The starting design was a nanobody of 124 residues, set against an IspD/TarI family cytidylyltransferase from Bacillota, possibly just one domain of it.

Target: MNIAVILASGTGNRMGKKVPKQFLTVYDKPIIIYTLEGFQNNERIDKIICVCLSGWEKVLKAYCEQFNIDKLID

Starting nanobody: QVQLVESGGGLVQAGGSLKVSCAASGRTFSIIVMAWFRQAPGKEREFVSGILRDGKAFYADSVKGRFTISRDNTKNTVSLQMDSLKPEDTAVYYCAALVQDGVLANHPEYYDYWGQGTQVTVSS

Predicted structure:
């Protein structure tokens, strides 16, 4: 079993609000999802565990559902 | 640099419980995962359990439901409560710290900092 660990931390300031850098979007997809897709699509990776800033866990879960990331351990 | 010191190992009868602890010092802000690995004689070091900076815990299948990892951030201490112990759990238990992401958290080769180990012996 191979468990990848990803740090989804850091902040960006957008429109006067603090949004973690990993949740800013590129072509309507959050940066963190591009990263997670790399691990999701790697057949050698069984599970992904992610360190997420407090308060953004539900947002991460929603994006994972939207973009079919199912290896993430909640 | 990070220093790790384990404690709490010992001898216990099968079916019993034991708690091992790991105190971290130094640049502890850099730690992403604190983990326990174990090594039995003649075997490779294997992953037991880990806990992320945010408190999320994860476990090897062989210990899931029997072991509980916890973290006390005020003391930079990680503990592993081991219940329903079996002779197969006999090993030297090592505390380890991971400071990089994008790697495999259950693979010992990615861990930069290690304690000296504490012996856990489970008698039948």
């Amino acid at each position: 079993m191979n468990i990848a660990v990803i740090l989804a931390s850091g902040t960006g300031n957008r429109m006067g609000k603090k949004v973690p850098k990993q949740f800013l979007t590129v072509y309507d997809k959050p940066i963190i999802i591009y990263t997670l897709e790399g691990f999701q699509n790697n057949e050698r990776i069984d599970k992904i565990i992610c360190v997420c800033l407090s308060g953004w866990e539900k947002v991460l879960k929603a994006y994972c559902e939207q973009f079919n990331i199912d290896k993430l351990i909640d | 640099q990070v220093q790790l010191v384990e404690s709490g190992g010992g001898l216990v009868q099968a079916g019993g419980s034991l708690k091992v602890s790991c105190a971290a010092s130094g640049r502890t802000f850099s730690i992403i995962v604190m983990a326990w690995f174990r090594q039995a004689p003649g075997k490779e070091r294997e992953f037991v359990s880990g806990i992320l900076r945010d408190g999320k815990a994860f476990y090897a299948d062989s210990v899931k439901g029997r072991f509980t990892i916890s973290r006390d951030n005020t003391k930079n201490t990680v503990s592993l409560q081991m219940d329903s112990l079996k002779p197969e759990d006999t090993a030297v238990y090592y505390c380890a710290a991971l400071v990089q992401d994008g790697v495999l958290a259950n693979h010992p080769e990615y861990y930069d900092y290690w304690g000296q180990g504490t012996q856990v012996t489970v008698s039948s």

Residues are numbered sequentially along each chain. Every structure here was computed, as was every verdict on binding, and nothing was measured.

CDR3 lay along the target strand from Ile3 to Leu7. The binder's Gly102, Val103 and Ala105 paired with its backbone, while Asp101, Leu104, Asn106 and His107 added contacts between the target's Leu7 and its N-terminus. In CDR2, Leu52, Asp54 and Phe58 covered a second target strand, Ile49 to Val51, and Lys56 reached the target's Asp74. CDR1 rested Ile32 against the target's Leu7.

## Design 1: V33T+L52H

Checked in silico, V33T+L52H looked like a major downgrade. The binder's Val33 had grazed the target's Val5, and Leu52 had covered the target's Ile49, Cys50 and Val51. Both substitutions brought polarity to a hydrophobic surface, which may be why the variant could not be placed reliably.

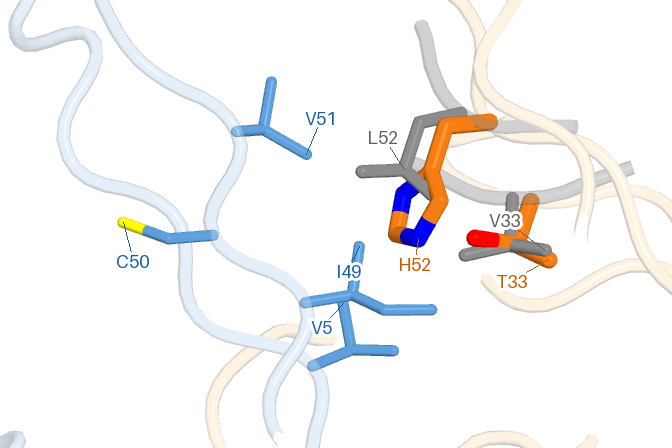
L52H and V33T near the target's Val5 and Ile49 to Val51, with old side chains gray, new ones orange and target residues blue. In every panel, a dashed line is a polar contact in that particular model; the text follows the consensus of the predictions, so the two can differ.

## Design 2: V103F+A105W

The V103F+A105W variant was predicted to lose much of its affinity. Both binder positions had hydrogen-bonded to the target's backbone, at Val5 and Ile3 respectively. No dependable pose emerged, perhaps because two large rings left the backbones too little room to meet.

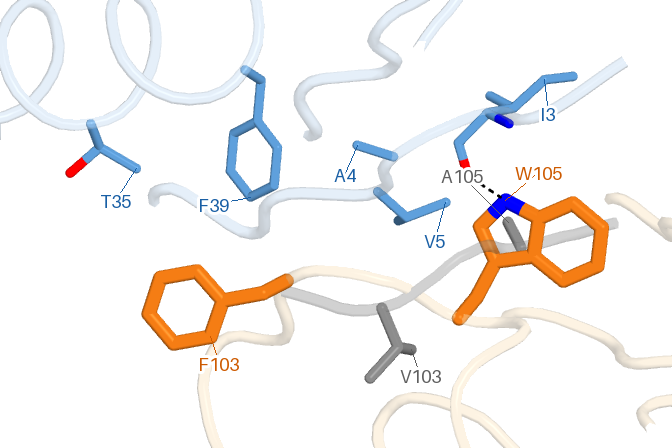
A105W and V103F with the target's Ile3 to Val5, Thr35 and Phe39.

## Design 3: F58I+L104H

F58I+L104H was likely a severe setback. The binder's Phe58 had leaned on the target's Ile49, and Leu104 on its Asn2 and Ala4. Shrinking one hydrophobic group and making the other polar may have weakened both patches, though the pose was too uncertain to tell.

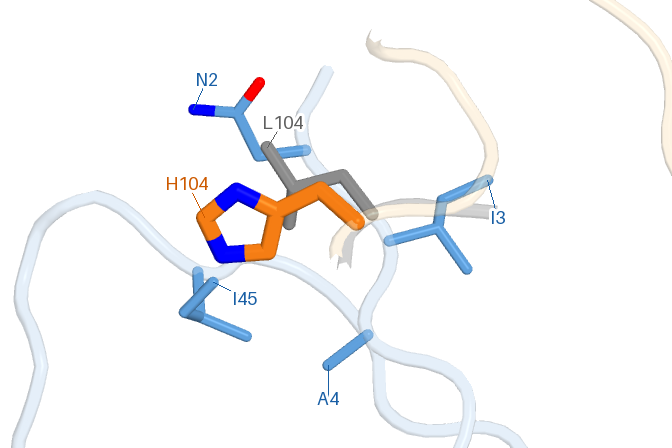
L104H beside the target's Asn2, Ile3, Ala4 and Ile45.

## Design 4: D54S+F58V

The computed affinity of D54S+F58V came out behind that of the working design, still the original nanobody. The binder's Asp54 and Phe58 had met the target's Val51 and Ile49. Shorter side chains might not reach that strand, but there was no trustworthy model to inspect.

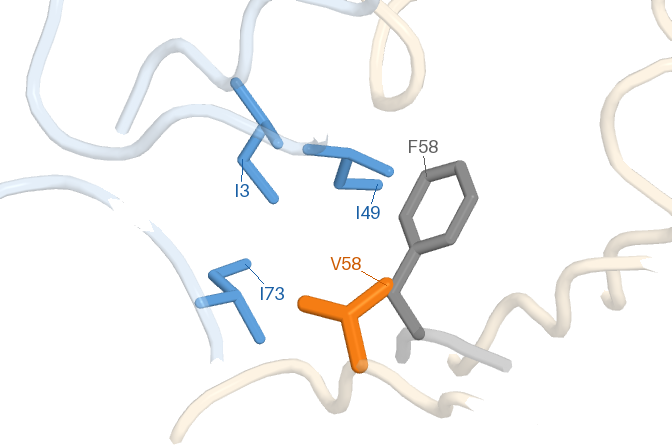
F58V with the target's Ile3, Ile49 and Ile73.

## Design 5: R53K+L98F

After R53K+L98F, the binder was expected to bind far more loosely. Its Arg53 had only brushed the target's Leu7 and Val51, and its Leu98 the target's Val5. Such slight contacts do not explain why the pose became unreliable.

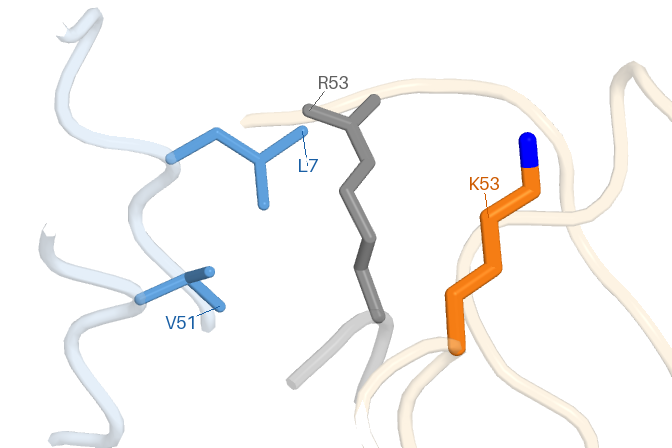
R53K near the target's Leu7 and Val51.

## Design 6: L52G+G102R

In silico, L52G+G102R looked like an upgrade, and it became the working design. The binder's Arg102 kept the backbone bond to the target's Val5 and also reached Phe39 on a target helix. Arginine's long chain and flat, charged tip suit an aromatic neighbour. Gly52 gave up the leucine's contacts, while the binder's Ile32 picked up the target's Val51. The new helix contact plausibly outweighed the loss, though neither substitution was tested alone.

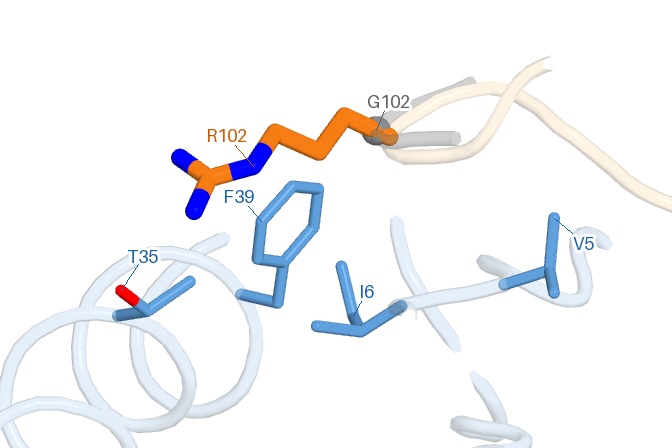
G102R with the target's Val5, Ile6, Thr35 and Phe39.

## Design 7: D54L+L98T

The D54L+L98T variant was predicted to lose a great deal of affinity, and its placement was uncertain. The binder's Asp54 had lain against the target's Val51, where leucine might seem a natural fit, and Leu98 had skimmed the target's Val5. The contacts offer no clear explanation.

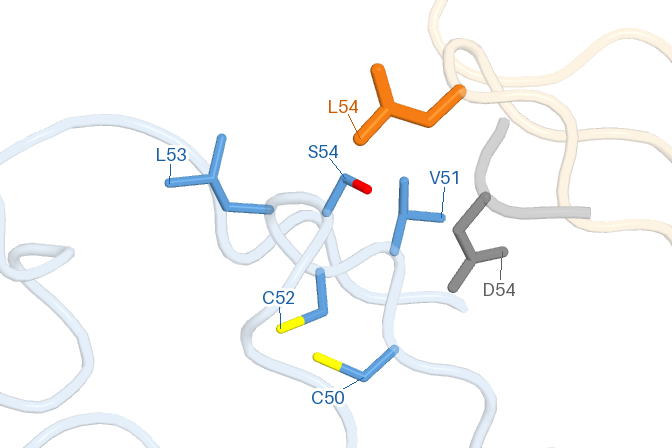
D54L alongside the target's Cys50 to Ser54.

## Design 8: F58L+D101F

F58L+D101F was likely a large step back, with no credible pose. In the working design, Phe58 bridged the target's Ile3 and Ile49, and Asp101 touched the target's Ile6 and Leu7, hydrogen-bonding to the latter's backbone. A phenyl ring cannot make that bond, one possible cause.

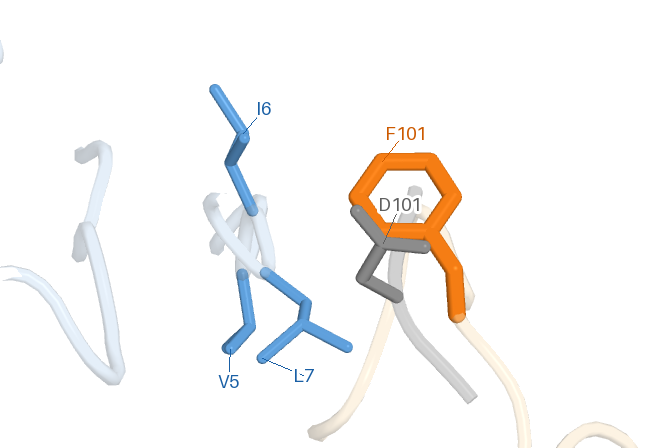
D101F beside the target's Val5, Ile6 and Leu7.

## Design 9: N106Y+H107T

The modelled affinity of N106Y+H107T fell far behind the working design's. The binder's Asn106 had hydrogen-bonded to the target's backbone at Met1 and Ile3, and His107 to the target's Asn2. The variant found no reliable position, perhaps because these bonds depend on side-chain length and shape.

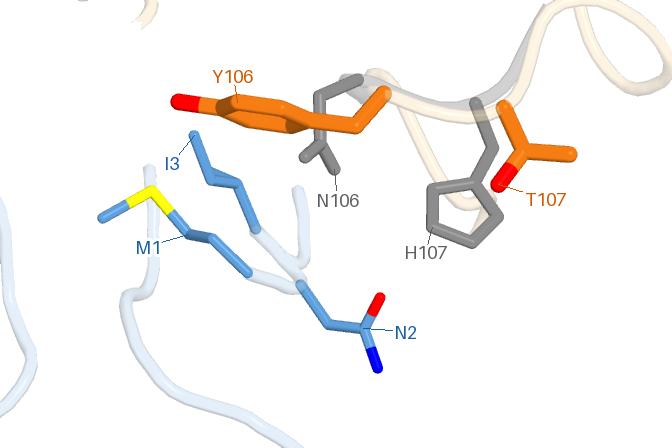
N106Y and H107T, laid onto the earlier design's pose, near the target's Met1 to Ile3.

## Design 10: A57Q+V103S

With A57Q+V103S, predicted binding was much looser. The binder's Gln57 grazed the target's Ile73 as alanine had, and Ser103 kept the backbone bond to the target's Val5. However, the binder's Arg102 left the target's Phe39, and its Ala105 slipped off Val5. Valine favours an extended backbone and may have been bracing these neighbours.

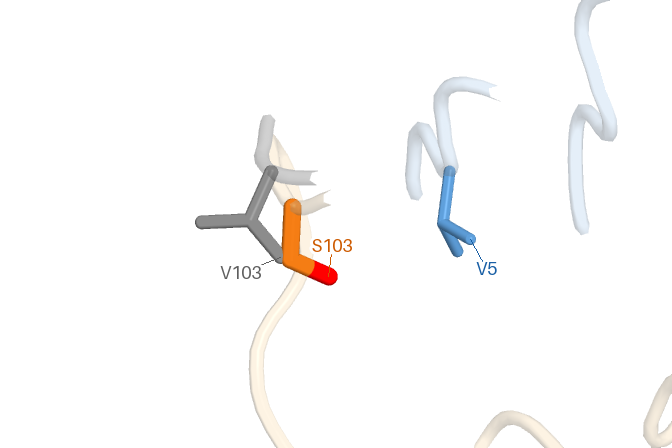
V103S next to the target's Val5.

## Design 11: D101E+H107N

Checked computationally, D101E+H107N looked like a downgrade. The binder's longer Glu101 still bonded to the target's Leu7 but lost Ile6, and Asn107 did not keep histidine's bond to the target's Asn2. The binder's Leu104 also left the target's Ala4. Contacts gained by its Ile32 and Asn106, with the target's Leu7 and Asn2 respectively, apparently did not compensate.

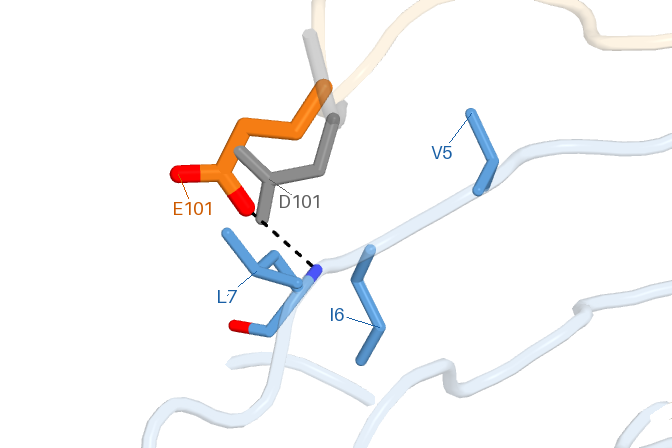
D101E with the target's Val5 to Leu7.

## Design 12: G52V+A57T

The G52V+A57T variant was predicted to gain affinity, and both substitutions were carried into the working design. The binder's Val52 met the target's Ile49, where glycine had offered nothing, and its Ile32 moved from the target's Val51 to Leu7. Thr57 lost alanine's faint touch on the target's Ile73. Restored hydrophobic contact is the likelier explanation, although the pair was not separated.

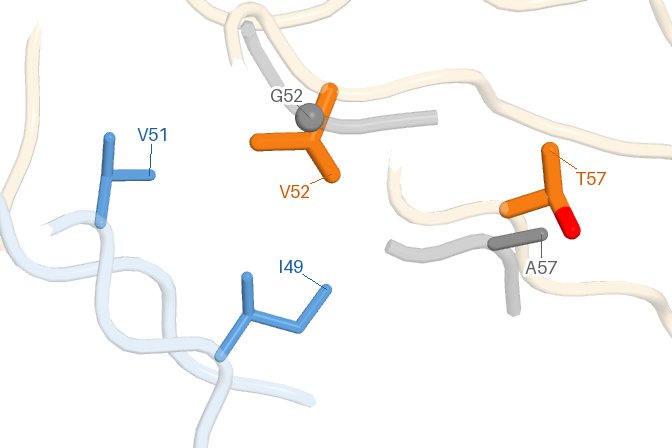
G52V and A57T near the target's Ile49 and Val51.

## Design 13: I32G+D54W

I32G+D54W was likely a serious setback. Glycine removed the binder side chain resting on the target's Leu7, and tryptophan added considerable bulk beside the target's Val51. A gap or crowding could account for the lack of a settled pose.

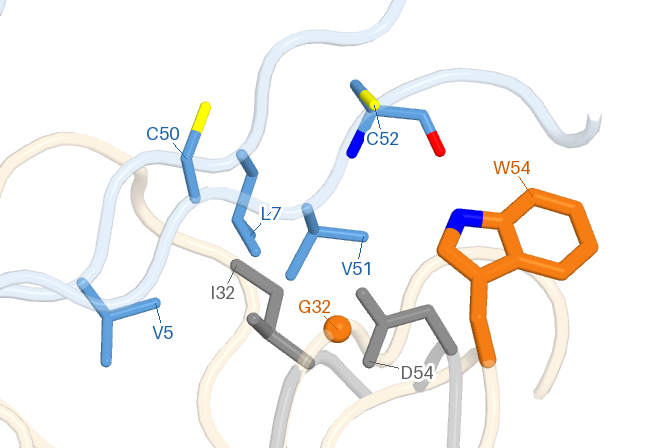
D54W and I32G with the target's Val5, Leu7 and Cys50 to Cys52.

## Design 14: I32T+V103A

The predicted affinity of I32T+V103A trailed the working design's. The binder's Thr32 merely brushed the target's Val5 and Leu7, while Ala103 kept its backbone bond. The binder's Arg102 lost its bond to Val5, and Asp101 left the target's Ile6 and switched to a purely backbone bond with Leu7. Although the binder's Val33 gained contact with Val5, the smaller side chains seem to have unsettled the strand pairing.

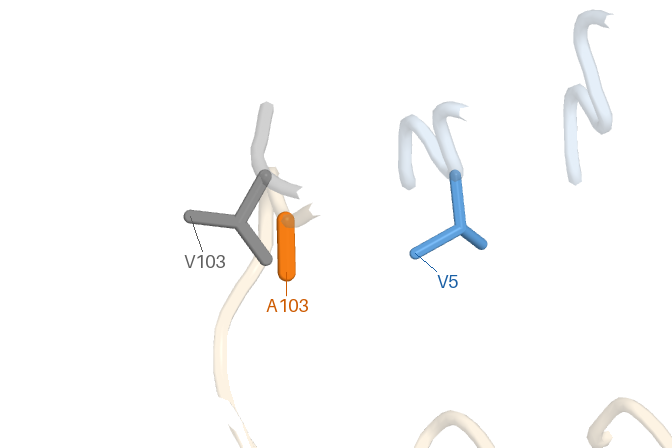
V103A beside the target's Val5.

## Design 15: V33A+N106Y

After V33A+N106Y, the binder was expected to hold far less tightly, and it could not be positioned with confidence. Its Val33 had been marginal against the target's Val5, whereas Asn106 had gripped the target's backbone at Met1 and Ile3. This second poor result with Tyr106 suggested that a ring cannot stand in for the compact amide.

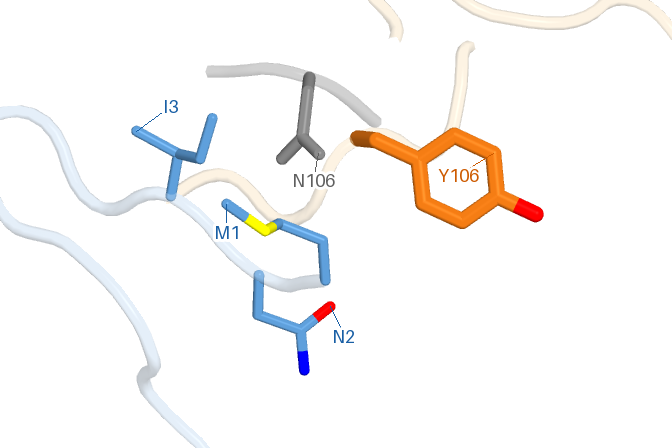
N106Y, laid onto the earlier design's pose, by the target's Met1, Asn2 and Ile3.

## Design 16: D101N+R102N

In silico, D101N+R102N looked like a step down. The binder's Asn101 reproduced aspartate's contacts with the target's Ile6 and Leu7. Asn102 kept the backbone bond to the target's Val5 but fell short of Phe39, so the missing helix contact is the more probable cause.

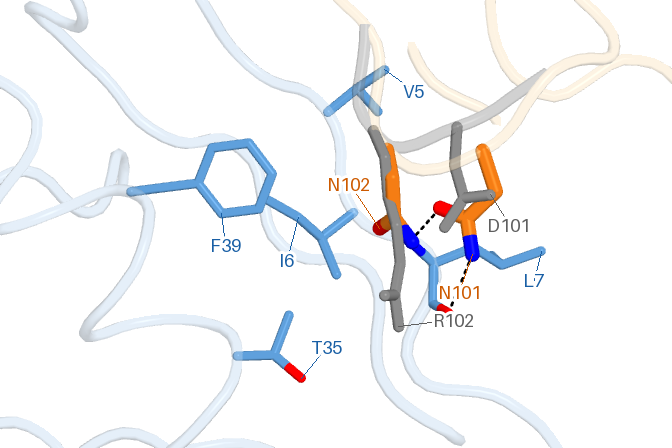
D101N and R102N with the target's Val5 to Leu7, Thr35 and Phe39.

## Design 17: D101S+N106H

The D101S+N106H variant was predicted to bind much more weakly and gave no convincing pose. The binder's Asp101 and Asn106 had bonded to the target's backbone at opposite ends of the paired strand. Serine and histidine can form hydrogen bonds too, but presumably lacked the reach or geometry.

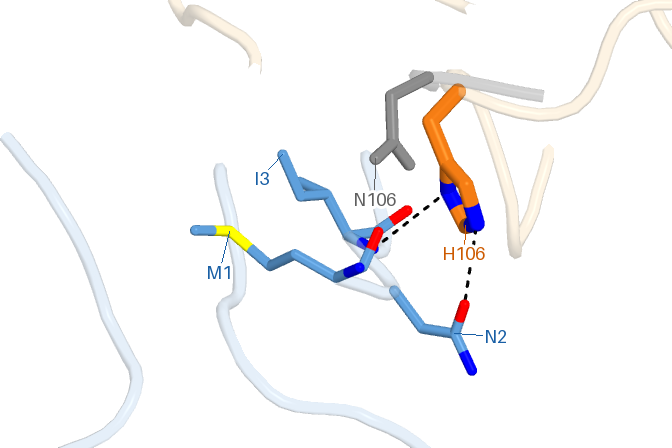
N106H near the target's Met1 to Ile3.

## Design 18: R102G+L104T

R102G+L104T was likely a heavy loss. Back at glycine, binder position 102 still bonded to the target's Val5 but no longer touched Phe39. The binder's Thr104 met the target's Ile3 instead of Asn2 and Ala4. Backbone pairing apparently needed the support of larger side chains.

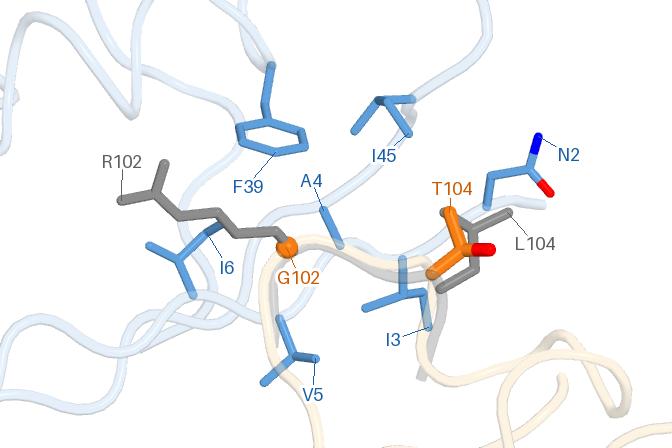
L104T and R102G with the target's Asn2 to Ile6, Phe39 and Ile45.

## Design 19: I32V+R102Y

The computed affinity of I32V+R102Y came out far behind the working design's. Valine shortened the binder's reach toward the target's Leu7, and tyrosine put a rigid ring where flexible arginine had met the target's Phe39. With the pose in doubt, either could be responsible.

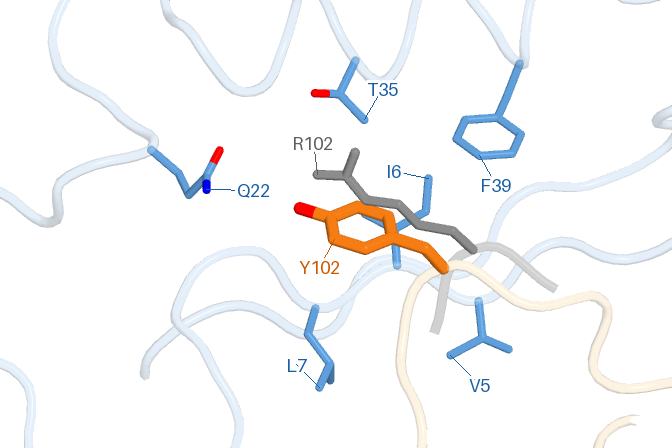
R102Y among the target's Val5 to Leu7, Gln22, Thr35 and Phe39.

## The final design

Design 12 was the best overall, differing from the start by L52V+A57T+G102R. It was predicted to bind far better than the original nanobody, with moderate confidence in the modelled interface.

Final nanobody: QVQLVESGGGLVQAGGSLKVSCAASGRTFSIIVMAWFRQAPGKEREFVSGIVRDGKTFYADSVKGRFTISRDNTKNTVSLQMDSLKPEDTAVYYCAALVQDRVLANHPEYYDYWGQGTQVTVSS

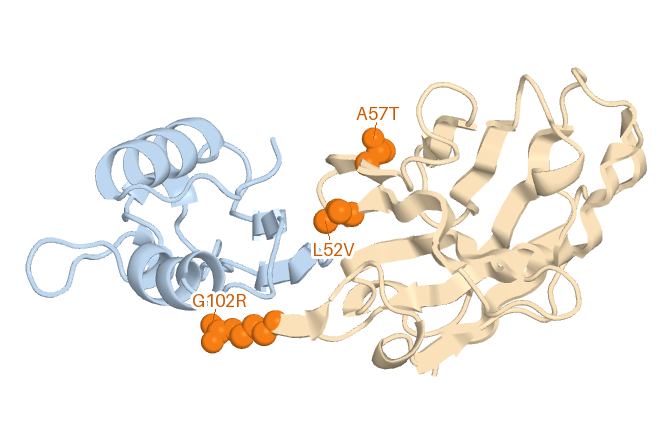
The final complex, with the target pale blue, the binder pale orange and the side chains that differ from the start as orange spheres.

## What this target wants

The predictions favoured a CDR3 that pairs with the target's Ile3 to Leu7 strand through the backbones of binder residues 102, 103 and 105. Along that stretch, they favoured a long, flexible arginine at 102 to reach the target's Phe39, valine at 103, hydrophobic leucine at 104 and small alanine at 105. The ends were held by hydrogen bonds from the binder's Asp101, Asn106 and His107. Asparagine at 101 kept the same contacts, though only in a design that fared worse.

Around this core, the models preferred aliphatic side chains at binder positions 32 and 52, against the target's Leu7 and Ile49, and an aromatic Phe58 across the target's Ile3 and Ile49. The binder's Asp54 stayed against the target's Val51, and its Lys56, never varied, met the target's Cys50 backbone and Asp74.

The predictions disfavoured new aromatic rings along the paired part of CDR3, smaller side chains at binder positions 32, 58 and 103, and polar ones at 104. Because substitutions always came in pairs, these preferences are inferences from patterns rather than isolated effects.